Researcher: The surface our binder covers is mostly helical, mixing greasy patches with polar and charged side chains. It belongs to a VapC family toxin of a type II toxin-antitoxin system from Hydrogenophaga sp.

The target sequence is: MITHLLDTNIISYALRPQNQRLAHRLHAAMVDEYVGISVITRAEIRAGQCRMEAQDKRRGAIDQMLDALPTLVWTTQAADLYGEAHTLLMNKGQPIGSLDVQIAVHAMAENLVLVTHNTRHFERIPGLKLEDWMV

The starting design, a 91-residue minibinder, is: MLEELYEEARRLARKVERDYRRLRRRADSEEERRLVRRMKRILRIYEKVAKLVEEVMEEGDEELLAYYIFYLIVLIEAAYDAIRRYEELTR

In silico complex, binder last:
């Protein structure tokens, strides 16, 4: 059962050699099958991959990671929550990038914990459950 | 050192495979069957990741090699945990 949604940056950080603790935690979560990504995150990762040179060895690592992680489709419930969260943030003068809000409300709609290192950013959305696996 | 870790992972995976086959033949209770299914799934993931390790090793990308070899180690640890839990049920 999926309980955690990974943000885009966590995936990139796990591939860096200095982040062995993060990589170990991600590997365990994938073995136990409780993590996934939003289709929004998948789109961002694919966009980054398309910008890489054809010979870049990291292209294959991205393919493997996307094959191993369930991708959750964005729902009408997430869309309704997006309207509320976006409006709330704009009214407070605290805008967050549109894709980040879409990922956050996806986690909320599915009652998932969002895994991110950018907790300062996502704390602005009420009711969003967060974990930072970099700490 | 990473190549040494991979060779050790391969030796341990062969032991896990032997234990899995033995335990699968003897599994009776629902919990025992559940643990055997978990071992089977882990071994399937291990095989896929091991193929990627061999490809990455030929290419010489040490960052990717480390990432995948440590994934194999986590898979082996999970399989041994499943074996240990199974053996506790049969005491």
């Amino acid at each position: 059962m999926i309980t955690h949604l990974l943000d885009t940056n966590i995936i990139s950080y796990a591939l860096r050699p200095q982040n062995q603790r993060l990589a170990h935690r991600l590997h365990a979560a994938m073995v136990d099958e409780y993590v996934g990504i939003s289709v929004i995150t998948r789109a961002e990762i694919r966009a980054g991959q398309c910008r890489m040179e054809a010979q870049d060895k990291r292209r294959g690592a991205i393919d493997q990671m996307l094959d191993a992680l369930p991708t959750l489709v964005w729902t009408t419930q997430a869309a309704d929550l997006y309207g509320e969260a976006h409006t709330l943030l704009m009214n407070k003068g605290q805008p967050i990038g549109s894709l980040d809000v879409q990922i956050a409300v996806h986690a909320m709609a599915e009652n998932l914990v969002l895994v991110t290192h950018n907790t300062r950013h996502f704390e602005r959305i009420p009711g969003l459950k967060l974990e930072d696996w970099m700490v | 050192m990473l190549e040494e870790l991979y060779e050790e992972a391969r030796r341990l995976a062969r032991k896990v495979e032997r234990d899995y086959r033995r335990l699968r033949r003897r599994a009776d209770s629902e919990e025992e069957r559940r643990l055997v299914r978990r071992m089977k799934r882990i071994l399937r993931i291990y095989e896929k990741v091991a193929k990627l390790v061999e490809e990455v090793m030929e290419e010489g990308d040490e960052e990717l090699l480390a990432y995948y070899i440590f994934y194999l180690i986590v898979l082996i640890e999970a399989a041994y945990d499943a074996i240990r839990r199974y053996e506790e049920l049969t005491r």

How does it sit?

Modeller: Its second and third helices face the target, with binder Tyr67 lying against target Leu15, His27 and Met65. All structures and effects here are computed predictions, not measurements. Each variant is compared with the parent sequence, the best design up to that point.

Researcher: What do Leu64Thr, Tyr67Met, Tyr68Asp and Leu75Val do to the binder's third helix?

Modeller: Predicted affinity falls sharply. In the parent sequence, binder Leu64 rests on target Ala61, Tyr68 on Gln64 and Leu75 on Val31, while Tyr67 fills its niche. The variant has no reliable placement, perhaps because so much nonpolar surface disappears at once.

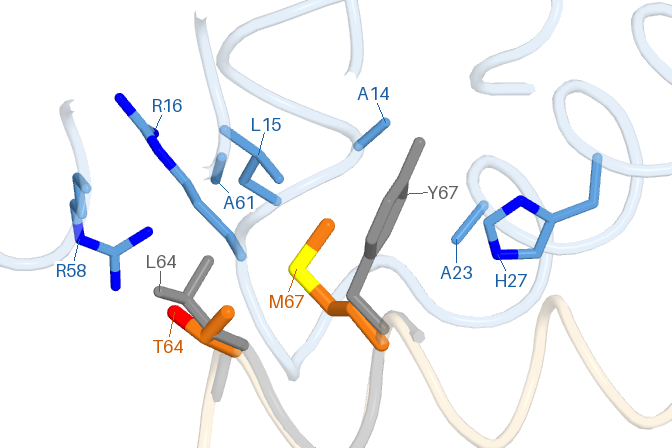
Tyr67Met and Leu64Thr overlaid on the parent pose near target Leu15, His27 and Ala61, with old side chains gray, new ones orange and target residues blue. Each close-up shows one of several predicted models, with close polar atoms joined by dashes; the text counts only contacts that most of the models share.

Researcher: What about Arg38Ser, Asp61Pro, Tyr67Phe and Phe70Glu?

Modeller: Predicted affinity is essentially unchanged, so the parent sequence stays. Binder Ser38 gives up the salt bridge to target Asp32, while loop residue Pro61 meets target Arg58 and Glu70 hydrogen-bonds to target His24. Binder Phe67 keeps tyrosine's contacts and adds target Ala14 and Ala23, suggesting that the ring matters more than the hydroxyl.

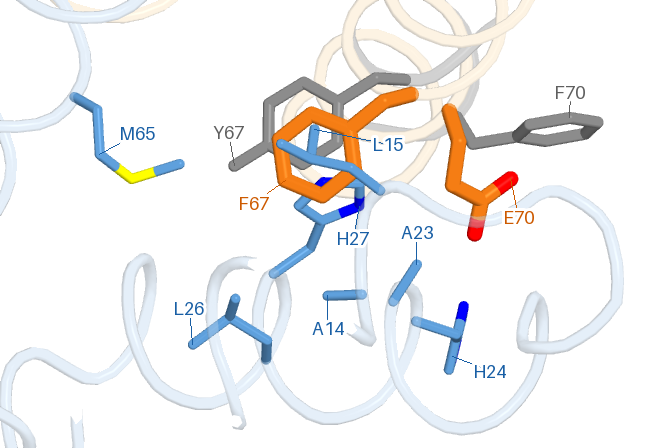
Tyr67Phe and Phe70Glu beside target Leu15, His24, His27 and Met65.

Researcher: And Arg38Leu, Leu64Lys and Leu75Phe?

Modeller: This is expected to be a much weaker binder, and its position is uncertain. Losing the bridge to target Asp32 was tolerated before, so I suspect the other edits. Binder Lys64 would bring positive charge near target Lys57 and Arg58, and Phe75 might crowd target Val31.

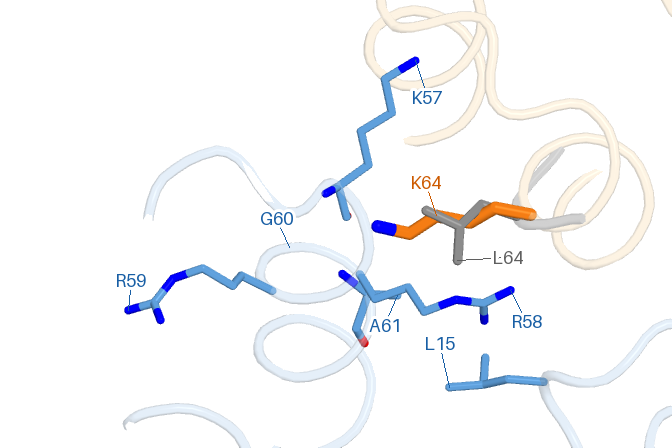
Leu64Lys superimposed on the parent pose near target Lys57, Arg58 and Ala61.

Researcher: How do Glu59Arg, Tyr67Lys and Tyr71Trp fare?

Modeller: They are predicted to destabilize the complex severely, leaving no dependable pose. Binder Arg59 would put like charge beside target Lys57, Lys67 replaces a well-packed ring with a charged chain, and Trp71 needs more room by target His27 and Met30. Any of these could contribute.

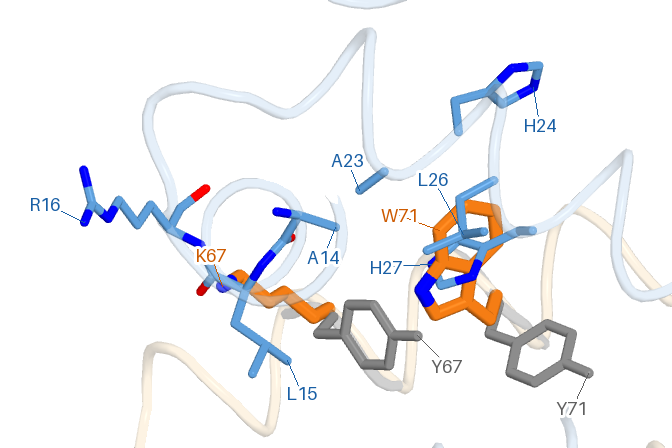
Tyr67Lys and Tyr71Trp placed on the parent pose near target Leu15, Ala23 and His27.

Researcher: Take Arg38Tyr, Leu52Met and Glu59Gln, all in the second helix.

Modeller: The variant is predicted to bind far more weakly. It removes the charges facing target Asp32 and Lys57 and alters the leucine touching target Gln64. With no trustworthy pose, I cannot tell which change matters.

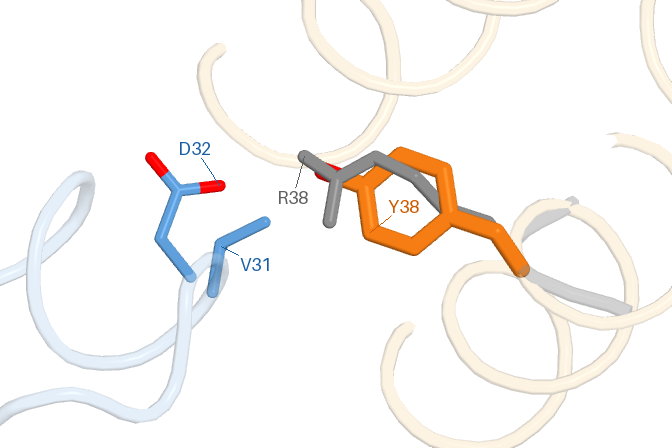
Arg38Tyr overlaid on the parent pose beside target Val31 and Asp32.

Researcher: What happens with Ile45Gln and Phe70Tyr?

Modeller: Predicted affinity rises, and this becomes the parent sequence. Binder Ile45 had no consistent partner, whereas the longer Gln45 brushes target Met30 and Val31. Binder Tyr70 only grazes target His27, much as phenylalanine did. Such faint contacts hardly explain the gain.

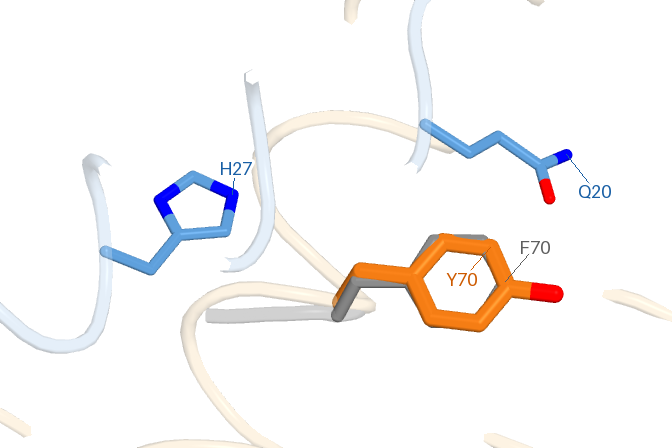
Phe70Tyr with target Gln20 and His27.

Researcher: What is the effect of Glu59Pro and Tyr68His?

Modeller: The variant is predicted to bind about as tightly, and is not kept. Binder Pro59 lets go of target Lys57. Binder His68 still touches target Ala61 but loses tyrosine's hydrogen bonds to that residue's backbone and to Gln64. Binder Leu64 and Tyr67 also lose contacts, possibly offset by new hydrogen bonds from Gln45 to target Gln64 and Asp67, and from Arg38 to the target Val31 backbone.

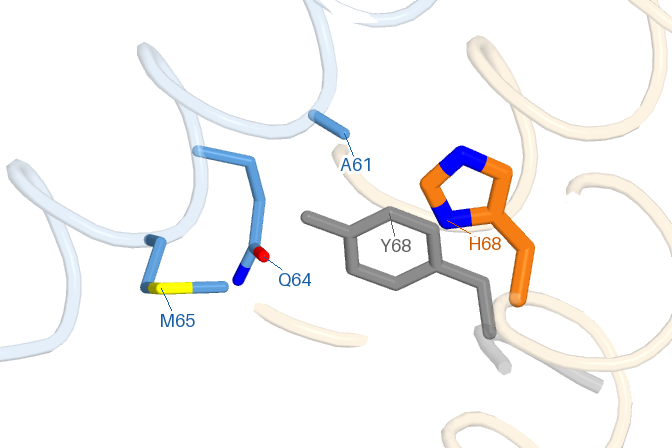
Tyr68His near target Ala61, Gln64 and Met65.

Researcher: And Arg38Ser, Arg41Asn and Tyr71Asn together?

Modeller: Predicted affinity drops steeply, and no convincing pose emerges. The two binder arginines formed salt bridges with target Asp32 and Glu33, and Tyr71 covered target His27 and Met30. Removing all three contacts together may be too much, though no single edit can be blamed.

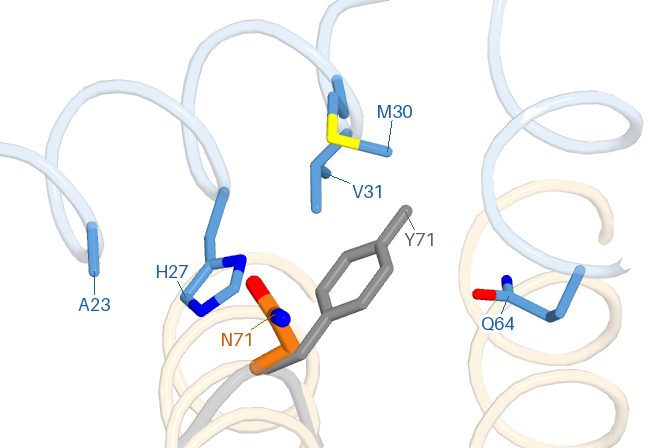
Tyr71Asn superimposed on the parent pose near target His27, Met30 and Val31.

Researcher: What does Ile42Val do alone, in the second helix?

Modeller: It is predicted to destabilize the complex greatly. Binder Ile42 leans on target Val31, and with valine the binder cannot be placed reliably. Valine is one carbon shorter and may not reach, though that small contact scarcely accounts for so large an effect.

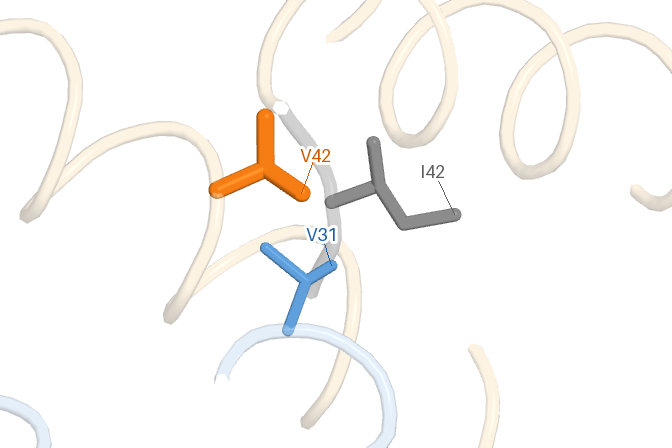
Ile42Val beside target Val31.

Researcher: How about Arg37Gln, Val49Ala, Tyr70Gln and Tyr71Asn?

Modeller: This is expected to be a stronger binder, and all four edits carry forward. Binder Gln70 hydrogen-bonds to target Gln20 and nestles against Ala23 and His24, where tyrosine hardly engaged. Binder Asn71 trades contact with target Met30 for a hydrogen bond to His27. Neither Gln37 nor Ala49 has a steady partner, and other contacts shift, with binder Leu64 reaching target Lys57 and Arg58. Amides plausibly suit this polar stretch, but the credit is shared.

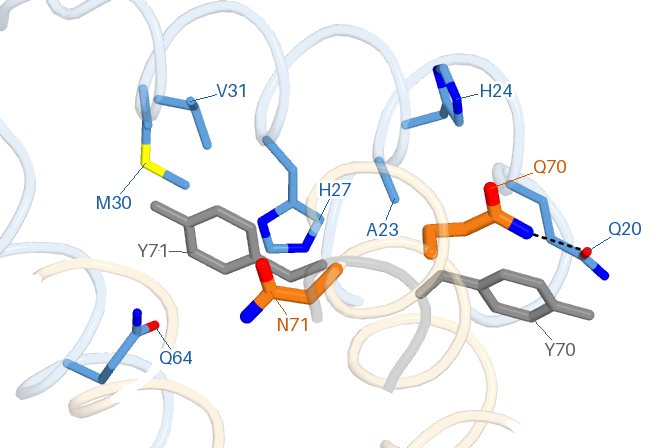
Tyr71Asn and Tyr70Gln among target Gln20, Ala23, His24 and His27.

Researcher: What of Ala66Val and Asn71Ile, in the third helix?

Modeller: Predicted affinity holds level, and the parent sequence stands. Binder Val66 touches target Pro17 and Gln20 just as alanine did. Binder Ile71 stays against target His27 without asparagine's hydrogen bond, so that bond appears dispensable.

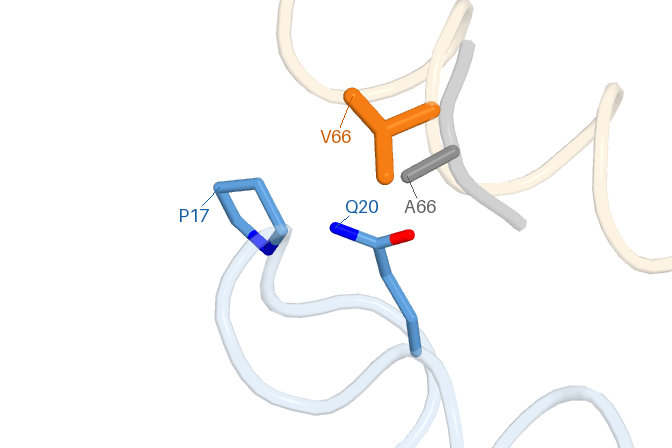
Ala66Val against target Pro17 and Gln20.

Researcher: And Arg41Asn by itself?

Modeller: It is predicted to stabilize the complex, and joins the parent sequence. Binder Arg41 hydrogen-bonded to the backbone of target Val31. Asn41 bonds to the backbone of both Met30 and Val31, while still touching target Glu33. A short amide may fit this backbone edge better than a long, flexible arginine. Its earlier appearance alongside other edits was evidently a poor guide to its effect here.

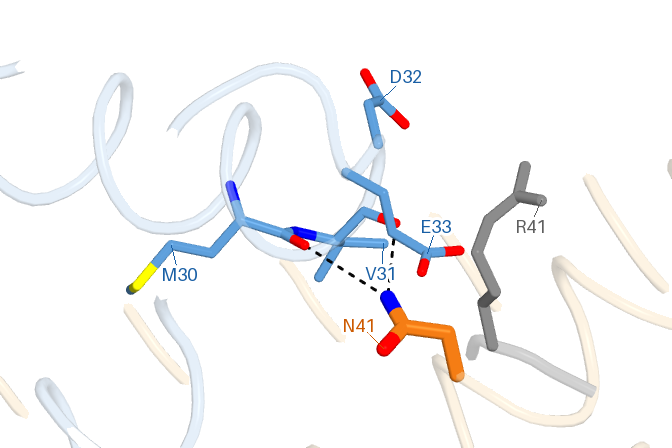
Arg41Asn with target Met30, Val31, Asp32 and Glu33.

Researcher: What follows from Gln37Glu, Ala49Leu and Glu59Lys?

Modeller: The variant is predicted to bind much more weakly. Binder Lys59 forfeits the salt bridge to target Lys57, Glu37 brings an acid near target Glu33, and Leu49 finds no lasting partner. Since proline was tolerated at binder position 59, repulsion between like charges seems likelier than the lost contact alone.

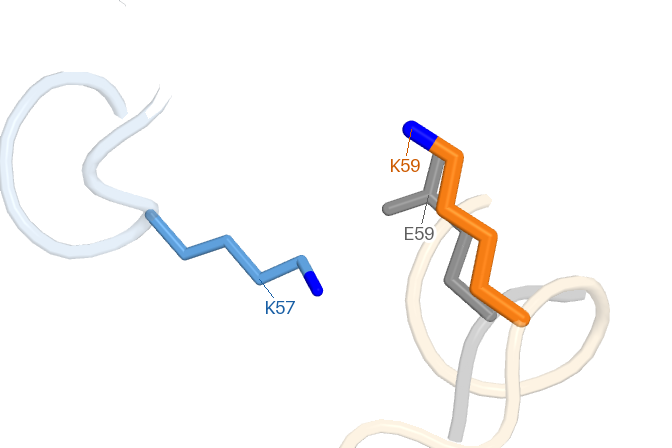
Glu59Lys and target Lys57.

Researcher: How do Gln45Tyr, Ala49Asn and Asp61Glu compare?

Modeller: Predicted affinity rises, making this the parent sequence. Binder Gln45 only skimmed target Met30, Val31 and Ala68, but Tyr45 presses against all three and hydrogen-bonds to His27. A ring with a polar tip seems well matched to a greasy patch edged by histidine, although the edit is not isolated. Binder Asn49 settles on target Gln64, and Glu61 keeps the contact with target Lys57. Binder Arg44 gains a salt bridge to target Glu33, while Asn41 loses its bond to Val31.

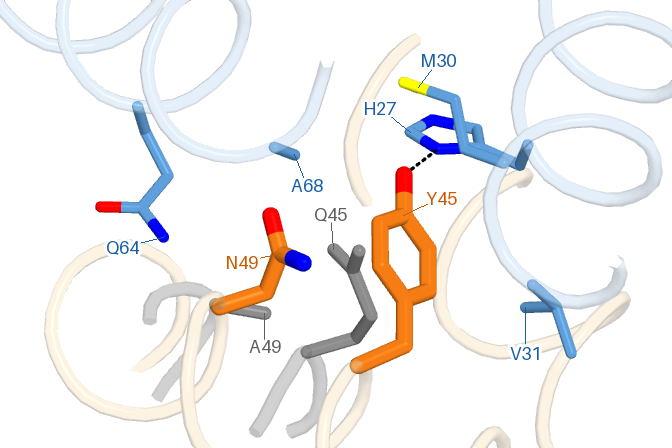
Gln45Tyr and Ala49Asn near target His27, Met30, Val31, Gln64 and Ala68.

Researcher: What about Lys48Leu and Glu63Asp?

Modeller: Together they are predicted to destabilize the complex strongly, with no credible pose. Binder Lys48 had a backbone hydrogen bond with target Gln64, and Glu63 lightly touched target Leu15, Pro17 and Arg58. Those contacts explain little, though leucine would remove a positive charge near target Asp67.

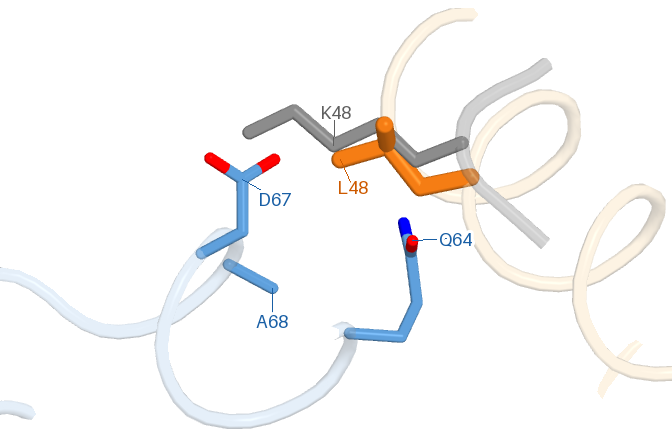
Lys48Leu laid over the parent pose near target Gln64, Asp67 and Ala68.

Researcher: And Tyr45Gln with Glu63Asp?

Modeller: Predicted affinity falls a long way. Binder Gln45 keeps none of tyrosine's contacts, and Asn41 and Arg44 both lose hold of target Glu33. Binder Asp63 touches target Pro17, while Ala66 leaves it. The missing ring is a plausible cause, but Asp63 may contribute.

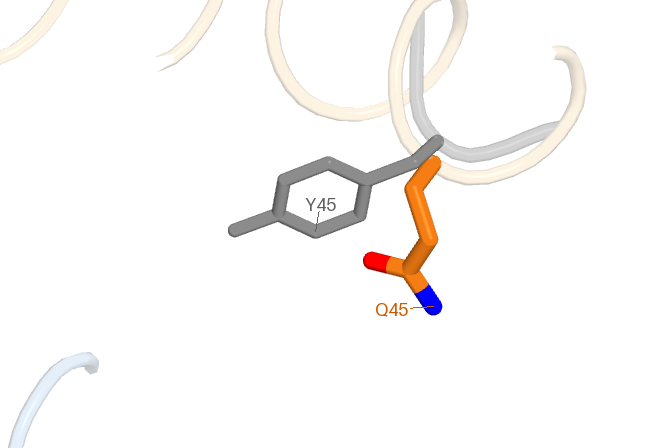
Tyr45Gln with the parent binder laid onto the variant's pose, and no target residue near enough to draw.

Researcher: What do Tyr45Leu, Glu59Asp, Glu61Asp and Asn71Gln give?

Modeller: I would expect a far weaker binder, whose placement is unresolved. Binder Leu45 is nonpolar but cannot hydrogen-bond to target His27 as tyrosine does. Both acids facing target Lys57 become shorter, and the amide at binder position 71 reaches further beside His27. Their effects cannot be separated.

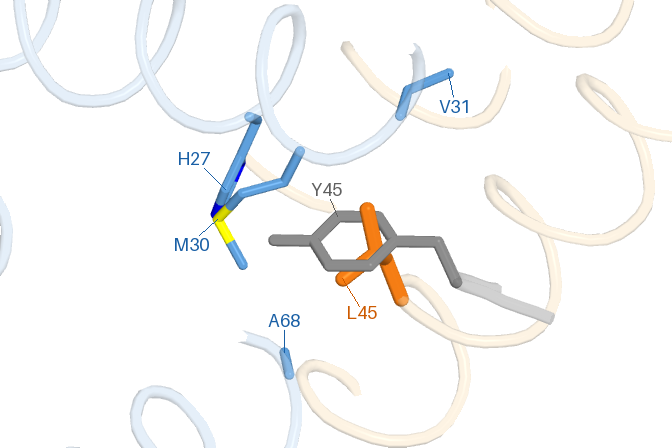
Tyr45Leu with target His27, Met30, Val31 and Ala68.

Researcher: How about Glu63Asp with Glu77Ser?

Modeller: The variant is predicted to bind more weakly, so the parent sequence remains. Binder Ser77 loses glutamate's hydrogen bond to target His24, and Asp63 no longer grazes target Arg58. Both may simply be too short. New hydrogen bonds from binder Asn49 to target Gln64, and from Gln70 to His24, apparently do not compensate.

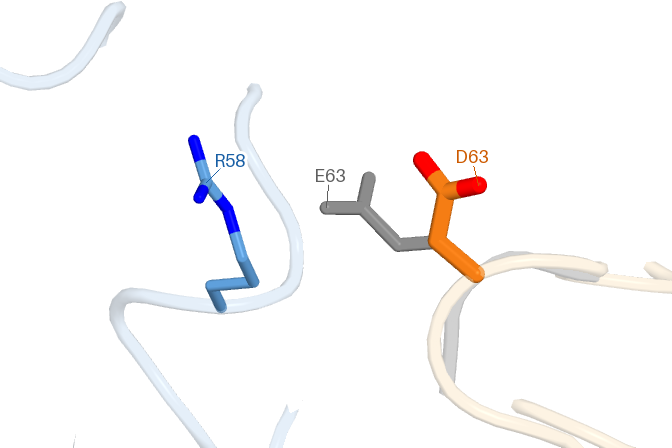
Glu63Asp and target Arg58.

Researcher: Which design comes out best overall?

Modeller: The one combining Arg37Gln, Arg41Asn, Ile45Tyr, Val49Asn, Asp61Glu, Phe70Gln and Tyr71Asn. It is predicted to bind far more tightly than the starting design, with a confidently modelled interface.

Its sequence is: MLEELYEEARRLARKVERDYRRLRRRADSEEERRLVQRMKNILRYYEKNAKLVEEVMEEGEEELLAYYIQNLIVLIEAAYDAIRRYEELTR

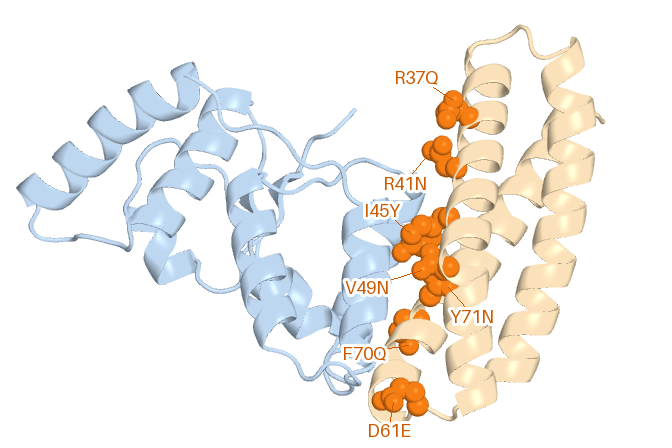
The final complex, with the target pale blue, the binder pale orange and side chains that differ from the start as orange spheres.

Researcher: So what does this target want from a binder?

Modeller: The predictions favor aromatic rings on either side of target His27: binder Tyr45 over target Met30, Val31 and Ala68, and tyrosine or phenylalanine at binder position 67 against target Leu15 and Met65. Nonpolar binder residues Ile42, Leu52, Leu64 and Val74 support them.

Around that core they favor amides, with binder Asn41 by target Glu33, Asn49 on Gln64, and Gln70 by Gln20 and His24. Binder position 71 appears to accept asparagine or isoleucine. At the rim, binder Glu59 and Glu61 face target Lys57, Glu77 reaches His24, and Arg38 and Arg44 pair with Asp32 and Glu33, though the Arg38 bridge seems optional.

They disfavor shortening binder Ile42, the one loss traced to a single edit. More tentatively, since these edits came in groups, they argue against positive charge at binder positions 59 and 64, aspartate at 63, and giving up the ring at 45 or 67.